The target is a bacterial redoxin domain protein.

Target sequence: MPIALLPACNRGAHPAQTGKAAPDFTVSDGTTSIHLANYRGKVVLLNFWASWCAPCLEELPSLLQLHHQMPSVVILGVSIDDDPVAYSSFLVQHHVDFITVRNADESAPKLYHTDMWPETYVIDRKGIIRSKFVGPQDWTSAEMQSFLKSL

Starting nanobody binder, numbered sequentially along the chain: QVQLVESGGGLAKPGGSLRLSCVATGTIHGIPLMGWYRQAPGKDRELVAEINSEGMIFYADSVKGRFTISRDDAKNAVYLQMSDLKSEDTAVYYCNIDELLNPEDPDDYEDYWGQGTRVTVSS

Co-folded model of the target and the binder:
């Protein structure tokens, strides 16, 4: 019996690119358009997600709470959903009211070398990557809020 | 008007040390965030280190454990002690001070830059 090779999830951790300029991009799904450089002057959470991603759903309540409680921080969601109906239904069902775009061709995730979801880049007012988080976070923890306020 | 005066750049050998200094002239009225950036030829400017008014410090991964940032609020000064220098540290180093003018509006700030001081690390 042939031994099936497991798909490699070993492309290496994407090392934190802290201190580097965040790569600029423009993506649109016809409803929403995101041009990252337009958010210079703001602290940005660039959140790569998908509606079928259970860990993305896990962090969503704290992400929404951050959006409502700390409006000085701009959340930019970039979804890799192939199905626009699944994407739109998810946004309605979960009351997602931060800026998010469906990037089905994955141009922004490819630019950032993102292959695990959720993945979030914290980008400061000068467009510098300050941190990268792989996996779900508690965006309302005291440590996280102190970090974001320091930017 | 705030102006930044940088000093301390120069030539170093690998493993050597340099200390950069930056002093702001004029009056800072807001809450200053102080930092050092660098730009090597053909590369984007990158953040090296930053220190806020509460003493919280950021270091880029490339300099952690080798560089130390500090500030002197009485002099409106920021310093970068560079140790264990490497050739990849060769760059023009820029002092930056962000002045948060309104604590109620984090978008209301002034951004000041020095002219840069060259650091060259070569054998």
């Amino acid at each position: 019996m042939p031994i099936a090779l497991l798909p490699a999830c070993n492309r290496g951790a994407h090392p934190a690119q802290t201190g580097k300029a965040a790569p600029d991009f423009t993506v649109s799904d016809g409803t929403t358009s995101i041009h990252l450089a337009n958010y210079r002057g703001k602290v940005v959470l660039l959140n790569f997600w998908a509606s079928w991603c259970a860990p993305c759903l896990e962090e969503l309540p704290s992400l929404l709470q951050l959006h409502h409680q700390m409006p000085s921080v701009v959340i930019l969601g970039v979804s890799i959903d192939d199905d626009p109906v699944a994407y739109s239904s998810f946004l309605v069902q979960h009351h997602v009211d931060f800026i998010t775009v469906r990037n089905a061709d994955e141009s922004a995730p490819k630019l950032y070398h993102t292959d695990m979801w959720p993945e979030t880049y914290v980008i400061d007012r000068k467009g510098i990557i300050r941190s990268k988080f792989v996996g779900p976070q508690d965006w309302t923890s005291a440590e996280m809020q102190s970090f974001l306020k320091s930017l | 008007q705030v102006q930044l005066v940088e000093s301390g750049g120069g030539l170093a050998k690998p493993g050597g040390s340099l200390r950069l200094s930056c002093v702001a002239t004029g009056t800072i009225h807001g809450i200053p965030l102080m930092g050092w950036y660098r730009q090597a030829p053909g590369k984007d400017r990158e953040l090296v280190a930053e220190i806020n008014s509460e003493g919280m410090i950021f270091y880029a991964d490339s300099v952690k454990g080798r560089f130390t940032i500090s500030r002197d609020d009485a002099k409106n000064a920021v310093y970068l002690q560079m140790s264990d220098l490497k050739s990849e540290d060769t760059a023009v180093y820029y002092c930056n001070i962000d002045e948060l003018l309104n604590p109620e509006d984090p978008d209301d700030y002034e951004d000041y830059w020095g002219q840069g001081t060259r650091v060259t690390v070569s054998s």

All structures and binding outcomes described here were computed, and none was measured in an assay.

## Design 1

With Glu50Trp/Met56Gln in CDR2, the binder was predicted to bind much less tightly, and no reliable complex emerged. Glu50 had formed a salt bridge with target Arg130, whereas Met56 had no stable contact. Losing the charge pair was a plausible cause, although the substitutions were not tested separately.

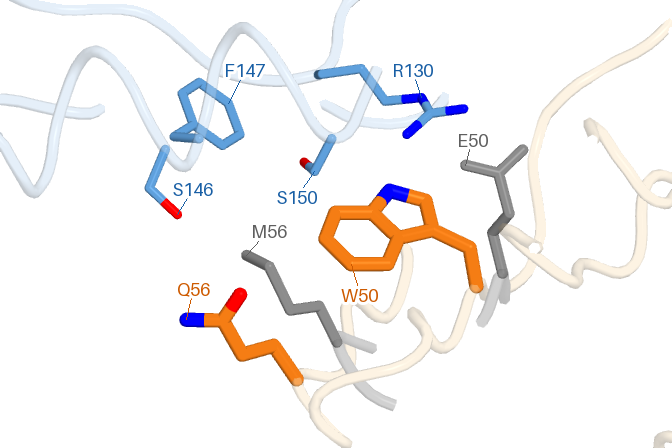
Glu50Trp/Met56Gln near target Arg130, Ser146, Phe147 and Ser150, with old side chains gray, new ones orange and target residues blue. These views use one predicted model apiece and draw its polar contacts as dashes; the discussion ignores those that don't recur across predictions.

## Design 2

Modeling suggested that, upon Phe58Ala/Pro106Gln, the starting binder lost affinity. Phe58 in CDR2 had packed against target Thr18, Gly19 and Arg130, and the backbone of Pro106 in CDR3 had hydrogen-bonded to target Arg125. The new arrangement was uncertain, but alanine was probably too small to replace the ring.

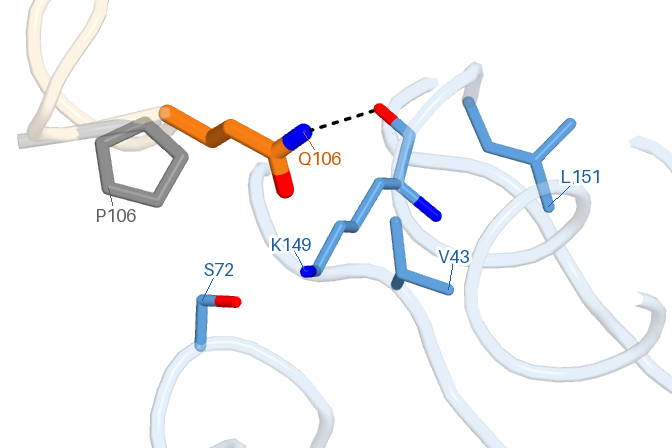
Pro106Gln with target Val43, Ser72, Lys149 and Leu151.

## Design 3

After Asn96Tyr/Tyr109Asp in CDR3, predicted affinity fell sharply, and the binder could not be placed with confidence. Asn96 had only grazed target Lys126, and Tyr109 target Gly41 and Arg125. These marginal contacts did not explain the loss.

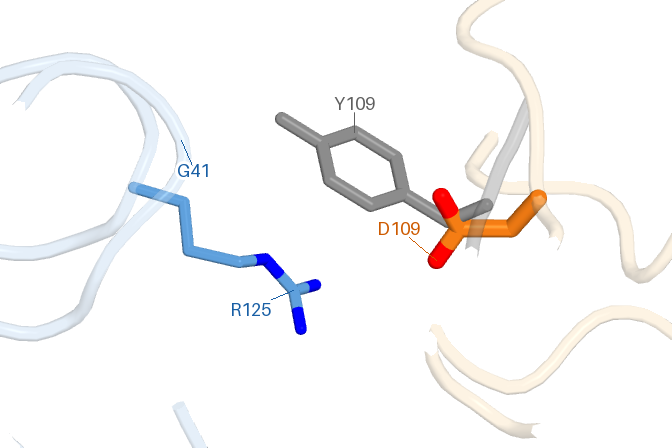
Tyr109Asp overlaid on the earlier pose, beside target Gly41 and Arg125.

## Design 4

Leu33Trp/Asp98Glu greatly weakened the modeled interaction, leaving no dependable structure. Leu33 in CDR1 had brushed target Ser150, while Asp98 in CDR3 had formed salt bridges with target Arg125 and Lys126. Glutamate preserved the charge, so its extra length or the bulk of tryptophan may have been responsible.

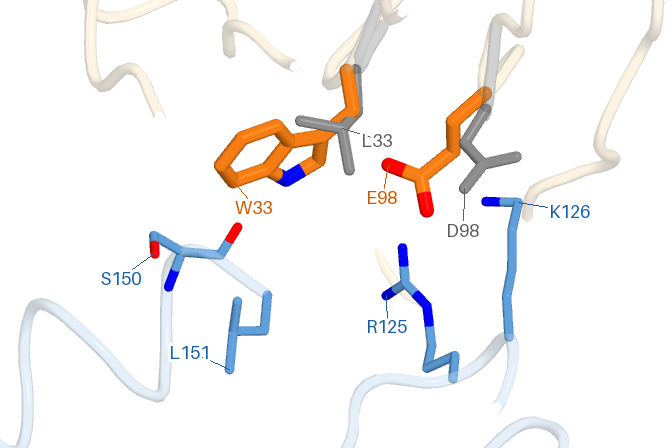
Leu33Trp/Asp98Glu overlaid on the earlier pose, with target Arg125, Lys126, Ser150 and Leu151.

## Design 5

With Glu50Ser/Asp111Leu, the binder appeared far weaker in the model and had no well-defined placement. Glu50 had paired with target Arg130, and Asp111 in CDR3 with target Lys126. Neither neutral replacement could form a salt bridge, which probably cost attraction to this basic surface.

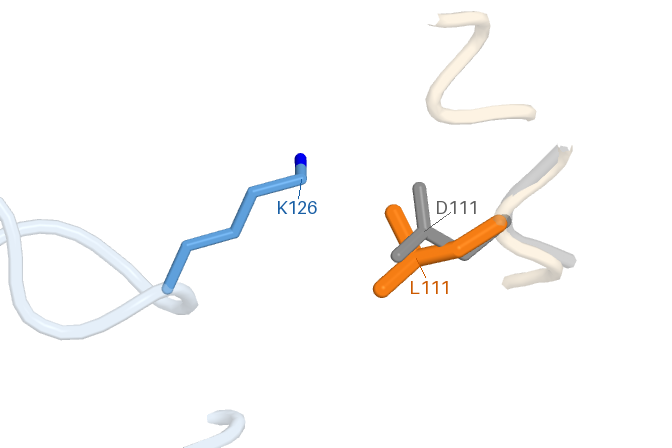
Asp111Leu overlaid on the earlier pose, beside target Lys126.

## Design 6

Modeling indicated that, upon Asp98Tyr/Asp107Glu, the binder lost much of its affinity, and the complex was unresolved. Tyrosine removed the charge that had engaged target Arg125 and Lys126. Glutamate lengthened the CDR3 side chain that had paired with target Lys42. Either could have disrupted the loop's fit.

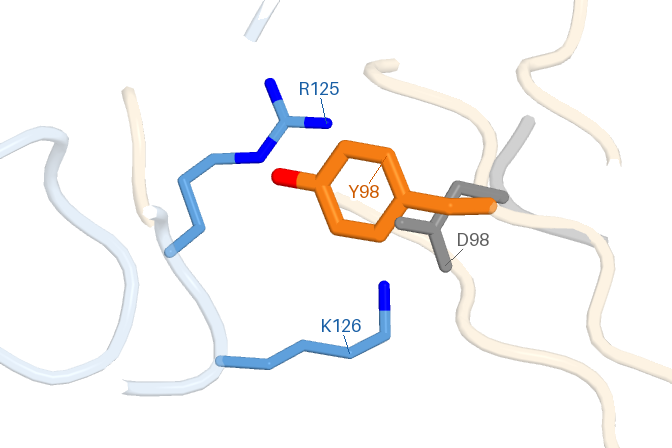
Asp98Tyr overlaid on the earlier pose, with target Arg125 and Lys126.

## Design 7

Following Phe58Leu/Tyr59Gln/Asp111Ser, affinity was expected to decrease. Leu58 still packed against target Arg130 but not Thr18 or Gly19, and framework Leu47 lost contact with target Ile128. Gln59, like the tyrosine, only skimmed target Thr18, and Ser111 gave up the salt bridge to target Lys126. Reduced packing was one possible explanation.

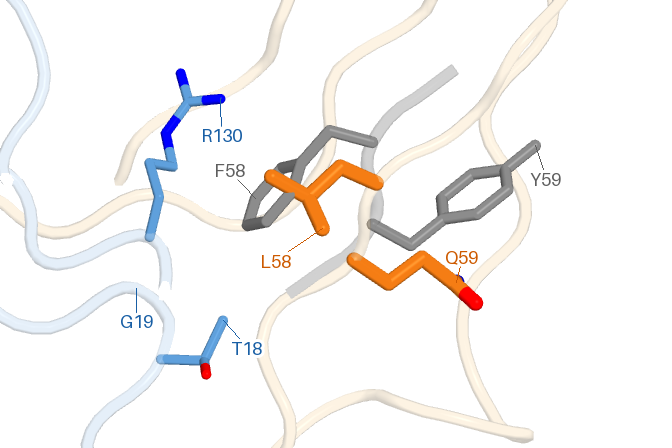
Phe58Leu/Tyr59Gln with target Thr18, Gly19 and Arg130.

## Design 8

Met56Trp/Pro106Glu left the predicted interaction essentially unchanged and was not retained. Trp56 gained packing against target Ser146 and Ser150, and binder Asp61 against target Thr18. However, position 106 lost its backbone hydrogen bond to target Arg125, and binder Tyr37 stopped packing against target Lys126. Gains and losses may have cancelled.

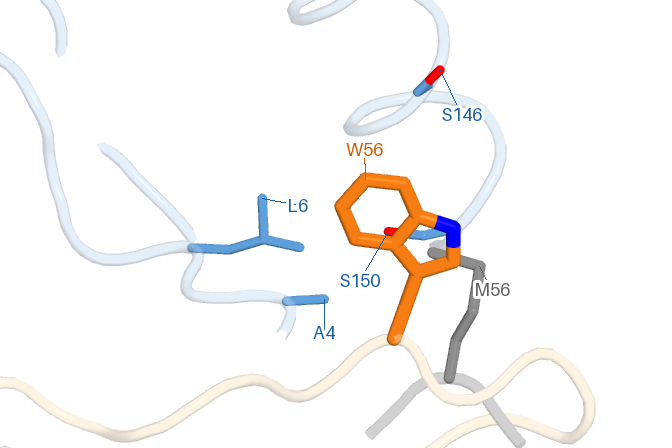
Met56Trp with target Ala4, Leu6, Ser146 and Ser150.

## Design 9

With Phe58Met/Tyr109Pro, the binder was predicted to bind far less tightly, with no credible docking arrangement. Flexible methionine replaced the flat ring that had covered target Thr18, Gly19 and Arg130. Tyr109 had contributed little contact, but proline may have distorted the CDR3 backbone.

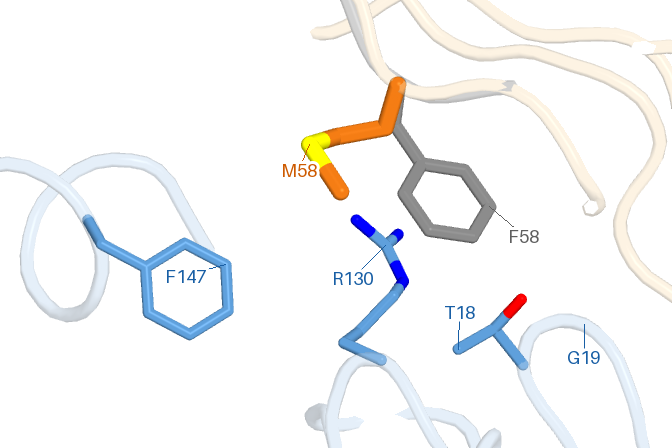
Phe58Met overlaid on the earlier pose, with target Thr18, Gly19, Arg130 and Phe147.

## Design 10

Modeling suggested that, upon Phe58Trp/Asp107Glu/Tyr109Arg, the binder lost affinity. It adopted a different orientation, with Trp58 against target Arg125 rather than Thr18, Gly19 and Arg130. Glu107 lacked the salt bridge to target Lys42, and Arg109 approached the like-charged target Arg40. The rearrangement obscured each substitution's role.

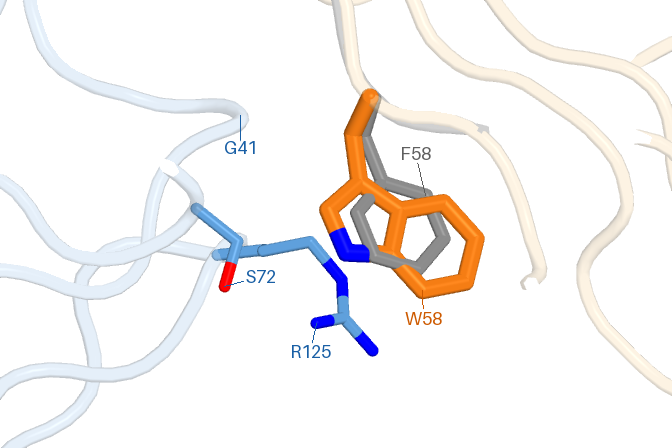
Phe58Trp with target Gly41, Ser72 and Arg125, the old binder overlaid on the new pose.

## Design 11

After Met56Ala/Phe58Trp/Tyr109Arg, predicted affinity increased, and this variant replaced the starting binder as the best design so far. Trp58 laid its broad ring against the target loop at Thr18 and Gly19. Arg109 packed against target Arg125 despite their like charges, and position 56 still made no stable contact. Design 10 had shared Trp58 and Arg109, so their effect evidently depended on keeping Asp107, introducing Ala56, or both.

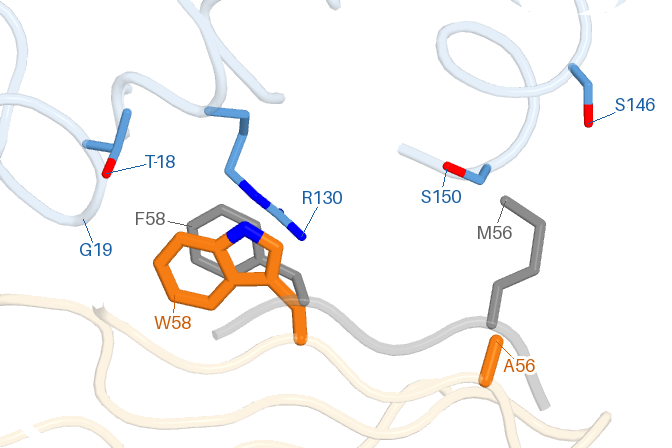
Met56Ala/Phe58Trp with target Thr18, Gly19, Arg130, Ser146 and Ser150.

## Design 12

Asp107Asn/Asp111Pro weakened the modeled interaction relative to design 11. Asp107 had formed salt bridges with target Lys42 and Arg125, whereas Asn107 only packed against target Gly41. Pro111 lost the salt bridge to target Lys126, and binder Arg109 stopped packing against target Arg125. New hydrogen bonds from binder Tyr37 and Asn96 to target Lys126 apparently did not compensate.

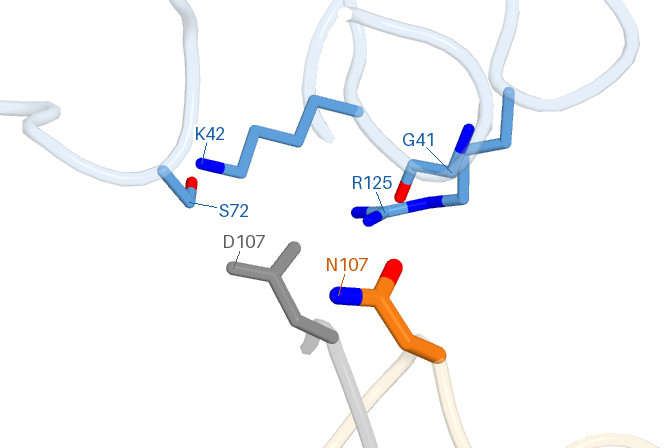
Asp107Asn with target Gly41, Lys42, Ser72 and Arg125.

## Design 13

With Glu50Asp/Glu104Asp, the binder was predicted to bind more tightly than design 11 and became the best design so far. Asp50 kept the salt bridge to target Arg130, while position 104 in CDR3 had no lasting contact before or after. The shorter acid at position 50 may have held the arginine more favorably, but these contacts did not establish the cause.

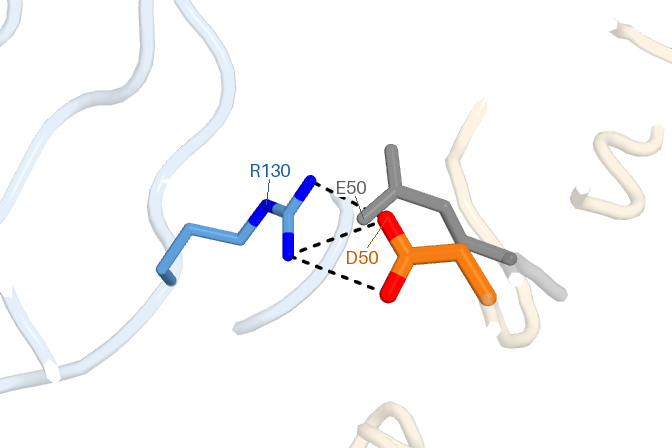
Glu50Asp beside target Arg130.

## Design 14

Modeling indicated that, upon Leu33Tyr/Asn96His, the binder lost considerable affinity relative to design 13. Tyr33 gained hydrogen bonds to the backbone of target Ser150 and Leu151, and His96, like the asparagine, only grazed target Lys126. Binder Asp98 gained packing against that lysine, but Asp107 lost its salt bridge to target Lys42. The contacts did not account for so large a decline.

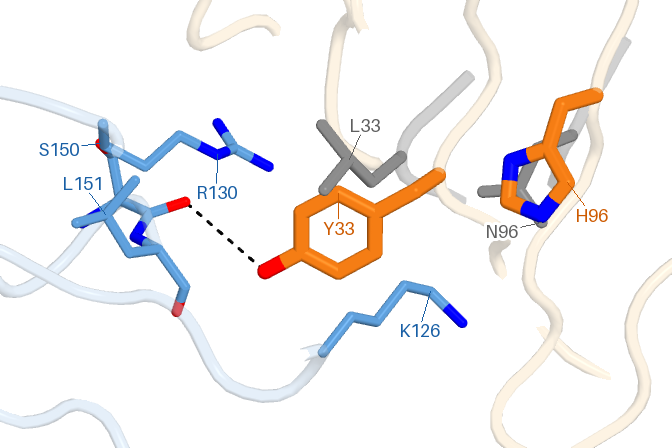
Leu33Tyr/Asn96His with target Lys126, Arg130, Ser150 and Leu151.

## Design 15

Following Trp58His/Asp107Gln, affinity was expected to drop steeply. In design 13, Trp58 had packed against target Thr18, Gly19 and Arg130 and hydrogen-bonded to the Arg130 backbone. The smaller histidine made only glancing contact with that arginine, and Gln107 touched target Lys42 without a salt bridge. The binder shifted and its Leu47 left target Ile128, consistent with the loss of an anchor.

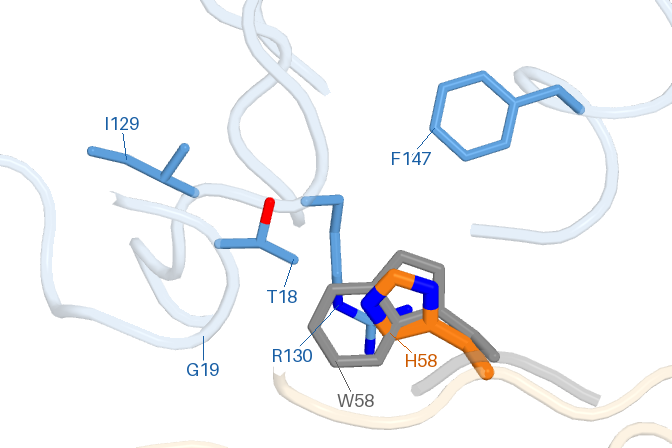
Trp58His with target Thr18, Gly19, Ile129, Arg130 and Phe147.

## Design 16

Asp50Glu/Asp98Leu markedly weakened the predicted interaction. Glu50 preserved the salt bridge to target Arg130, but Leu98 merely packed against target Lys126, with which the aspartate had paired. Binder Asp107 also lost its bridge to target Lys42. Binder Tyr37 and Asn96 gained hydrogen bonds to target Lys126, but these were probably poor substitutes for the charge at position 98.

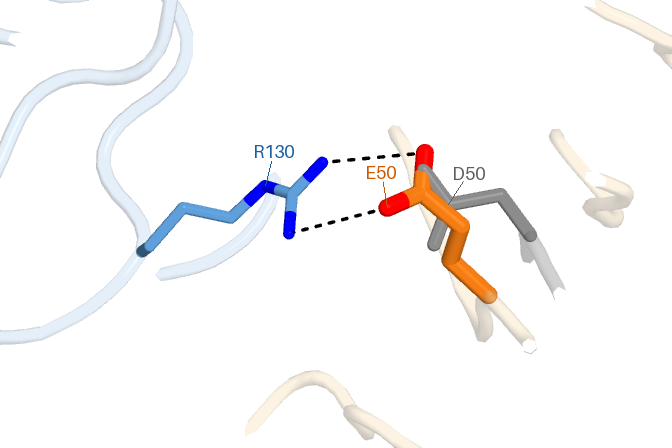
Asp50Glu beside target Arg130.

## Design 17

With Asn52Ser/Trp58Glu, the binder appeared much weaker in the model, and its position became unreliable. Asn52 in CDR2 had only brushed target Ser150. Glutamate could in principle have attracted target Arg130, but it lacked tryptophan's packing surface and hydrogen-bond donor, making it the likelier cause.

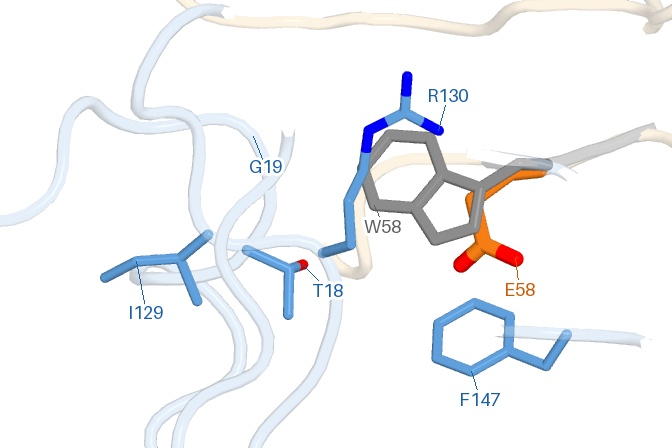
Trp58Glu overlaid on the earlier pose, with target Thr18, Gly19, Ile129, Arg130 and Phe147.

## Design 18

Modeling suggested that, upon Arg109Leu/Asp111Ser, the binder gained affinity over design 13, and both substitutions were kept. Neither new residue contacted the target consistently, and the salt bridges from positions 111 and 107 to target Lys126 and Lys42, respectively, disappeared. Binder Tyr37 gained packing against target Ile128, and Asn52 a hydrogen bond to the target Ser150 backbone. These contacts, together with relief of the repulsion between Arg109 and target Arg125, may have outweighed the losses.

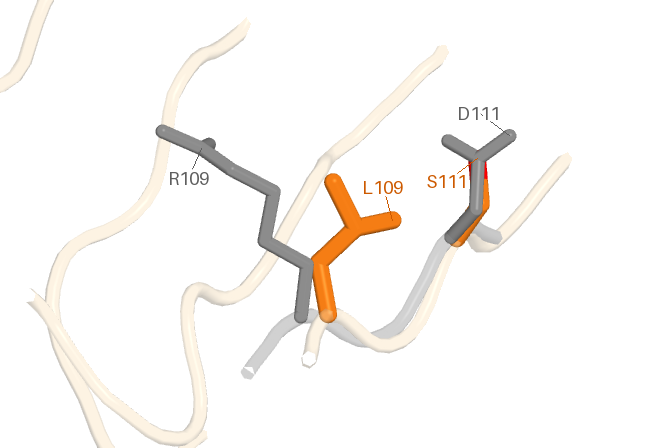
Arg109Leu/Asp111Ser, with the old binder overlaid on the new pose and no target residue near enough to draw.

## Final design and interface preferences

Design 18 was the best overall, with a confidently modeled interface and much stronger predicted binding than the starting nanobody. It carried Glu50Asp/Met56Ala/Phe58Trp/Glu104Asp/Tyr109Leu/Asp111Ser.

Final sequence: QVQLVESGGGLAKPGGSLRLSCVATGTIHGIPLMGWYRQAPGKDRELVADINSEGAIWYADSVKGRFTISRDDAKNAVYLQMSDLKSEDTAVYYCNIDELLNPDDPDDLESYWGQGTRVTVSS

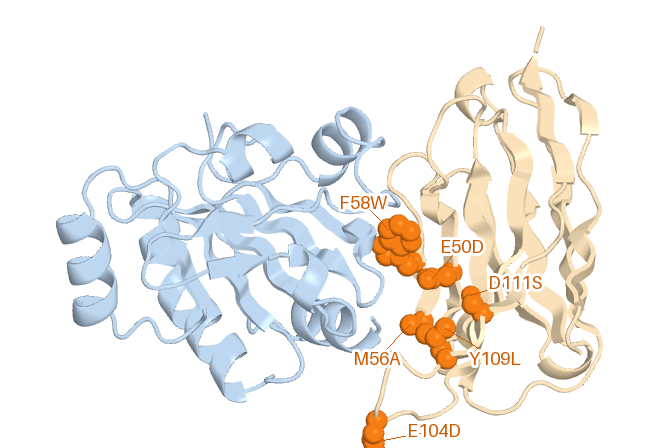
The final complex, with the target pale blue, the binder pale orange and side chains that differ from the start as orange spheres.

The predictions favored a large aromatic residue at binder position 58, with tryptophan covering target Thr18, Gly19 and Arg130 and bonding to the Arg130 backbone. They also favored short acids at positions 50 and 98, facing target Arg130 and Lys126. These preferences were inferred, because every design changed more than one residue.

Unchanged binder residues completed the modeled interface. Leu47 and Tyr37 supplied hydrophobic packing against the target strand at Ile128, and Glu46 rested against target Lys20. Hydrogen bonds linked binder Leu47 to target Gly19, Asp61 to Thr18, Tyr37 to Lys126, and Asn52 to the helix at Ser150.

The predictions argued against smaller or nonaromatic residues at position 58, removing the charge at 50, and replacing Asp98. Designs that enlarged residues 33 or 96 or replaced Asp107 also fared worse, although the Asp107 salt bridge itself was dispensable, as was that of Asp111. At position 109, near target Arg125, the predictions favored neutral leucine over a positive charge, at least in combination with Ser111.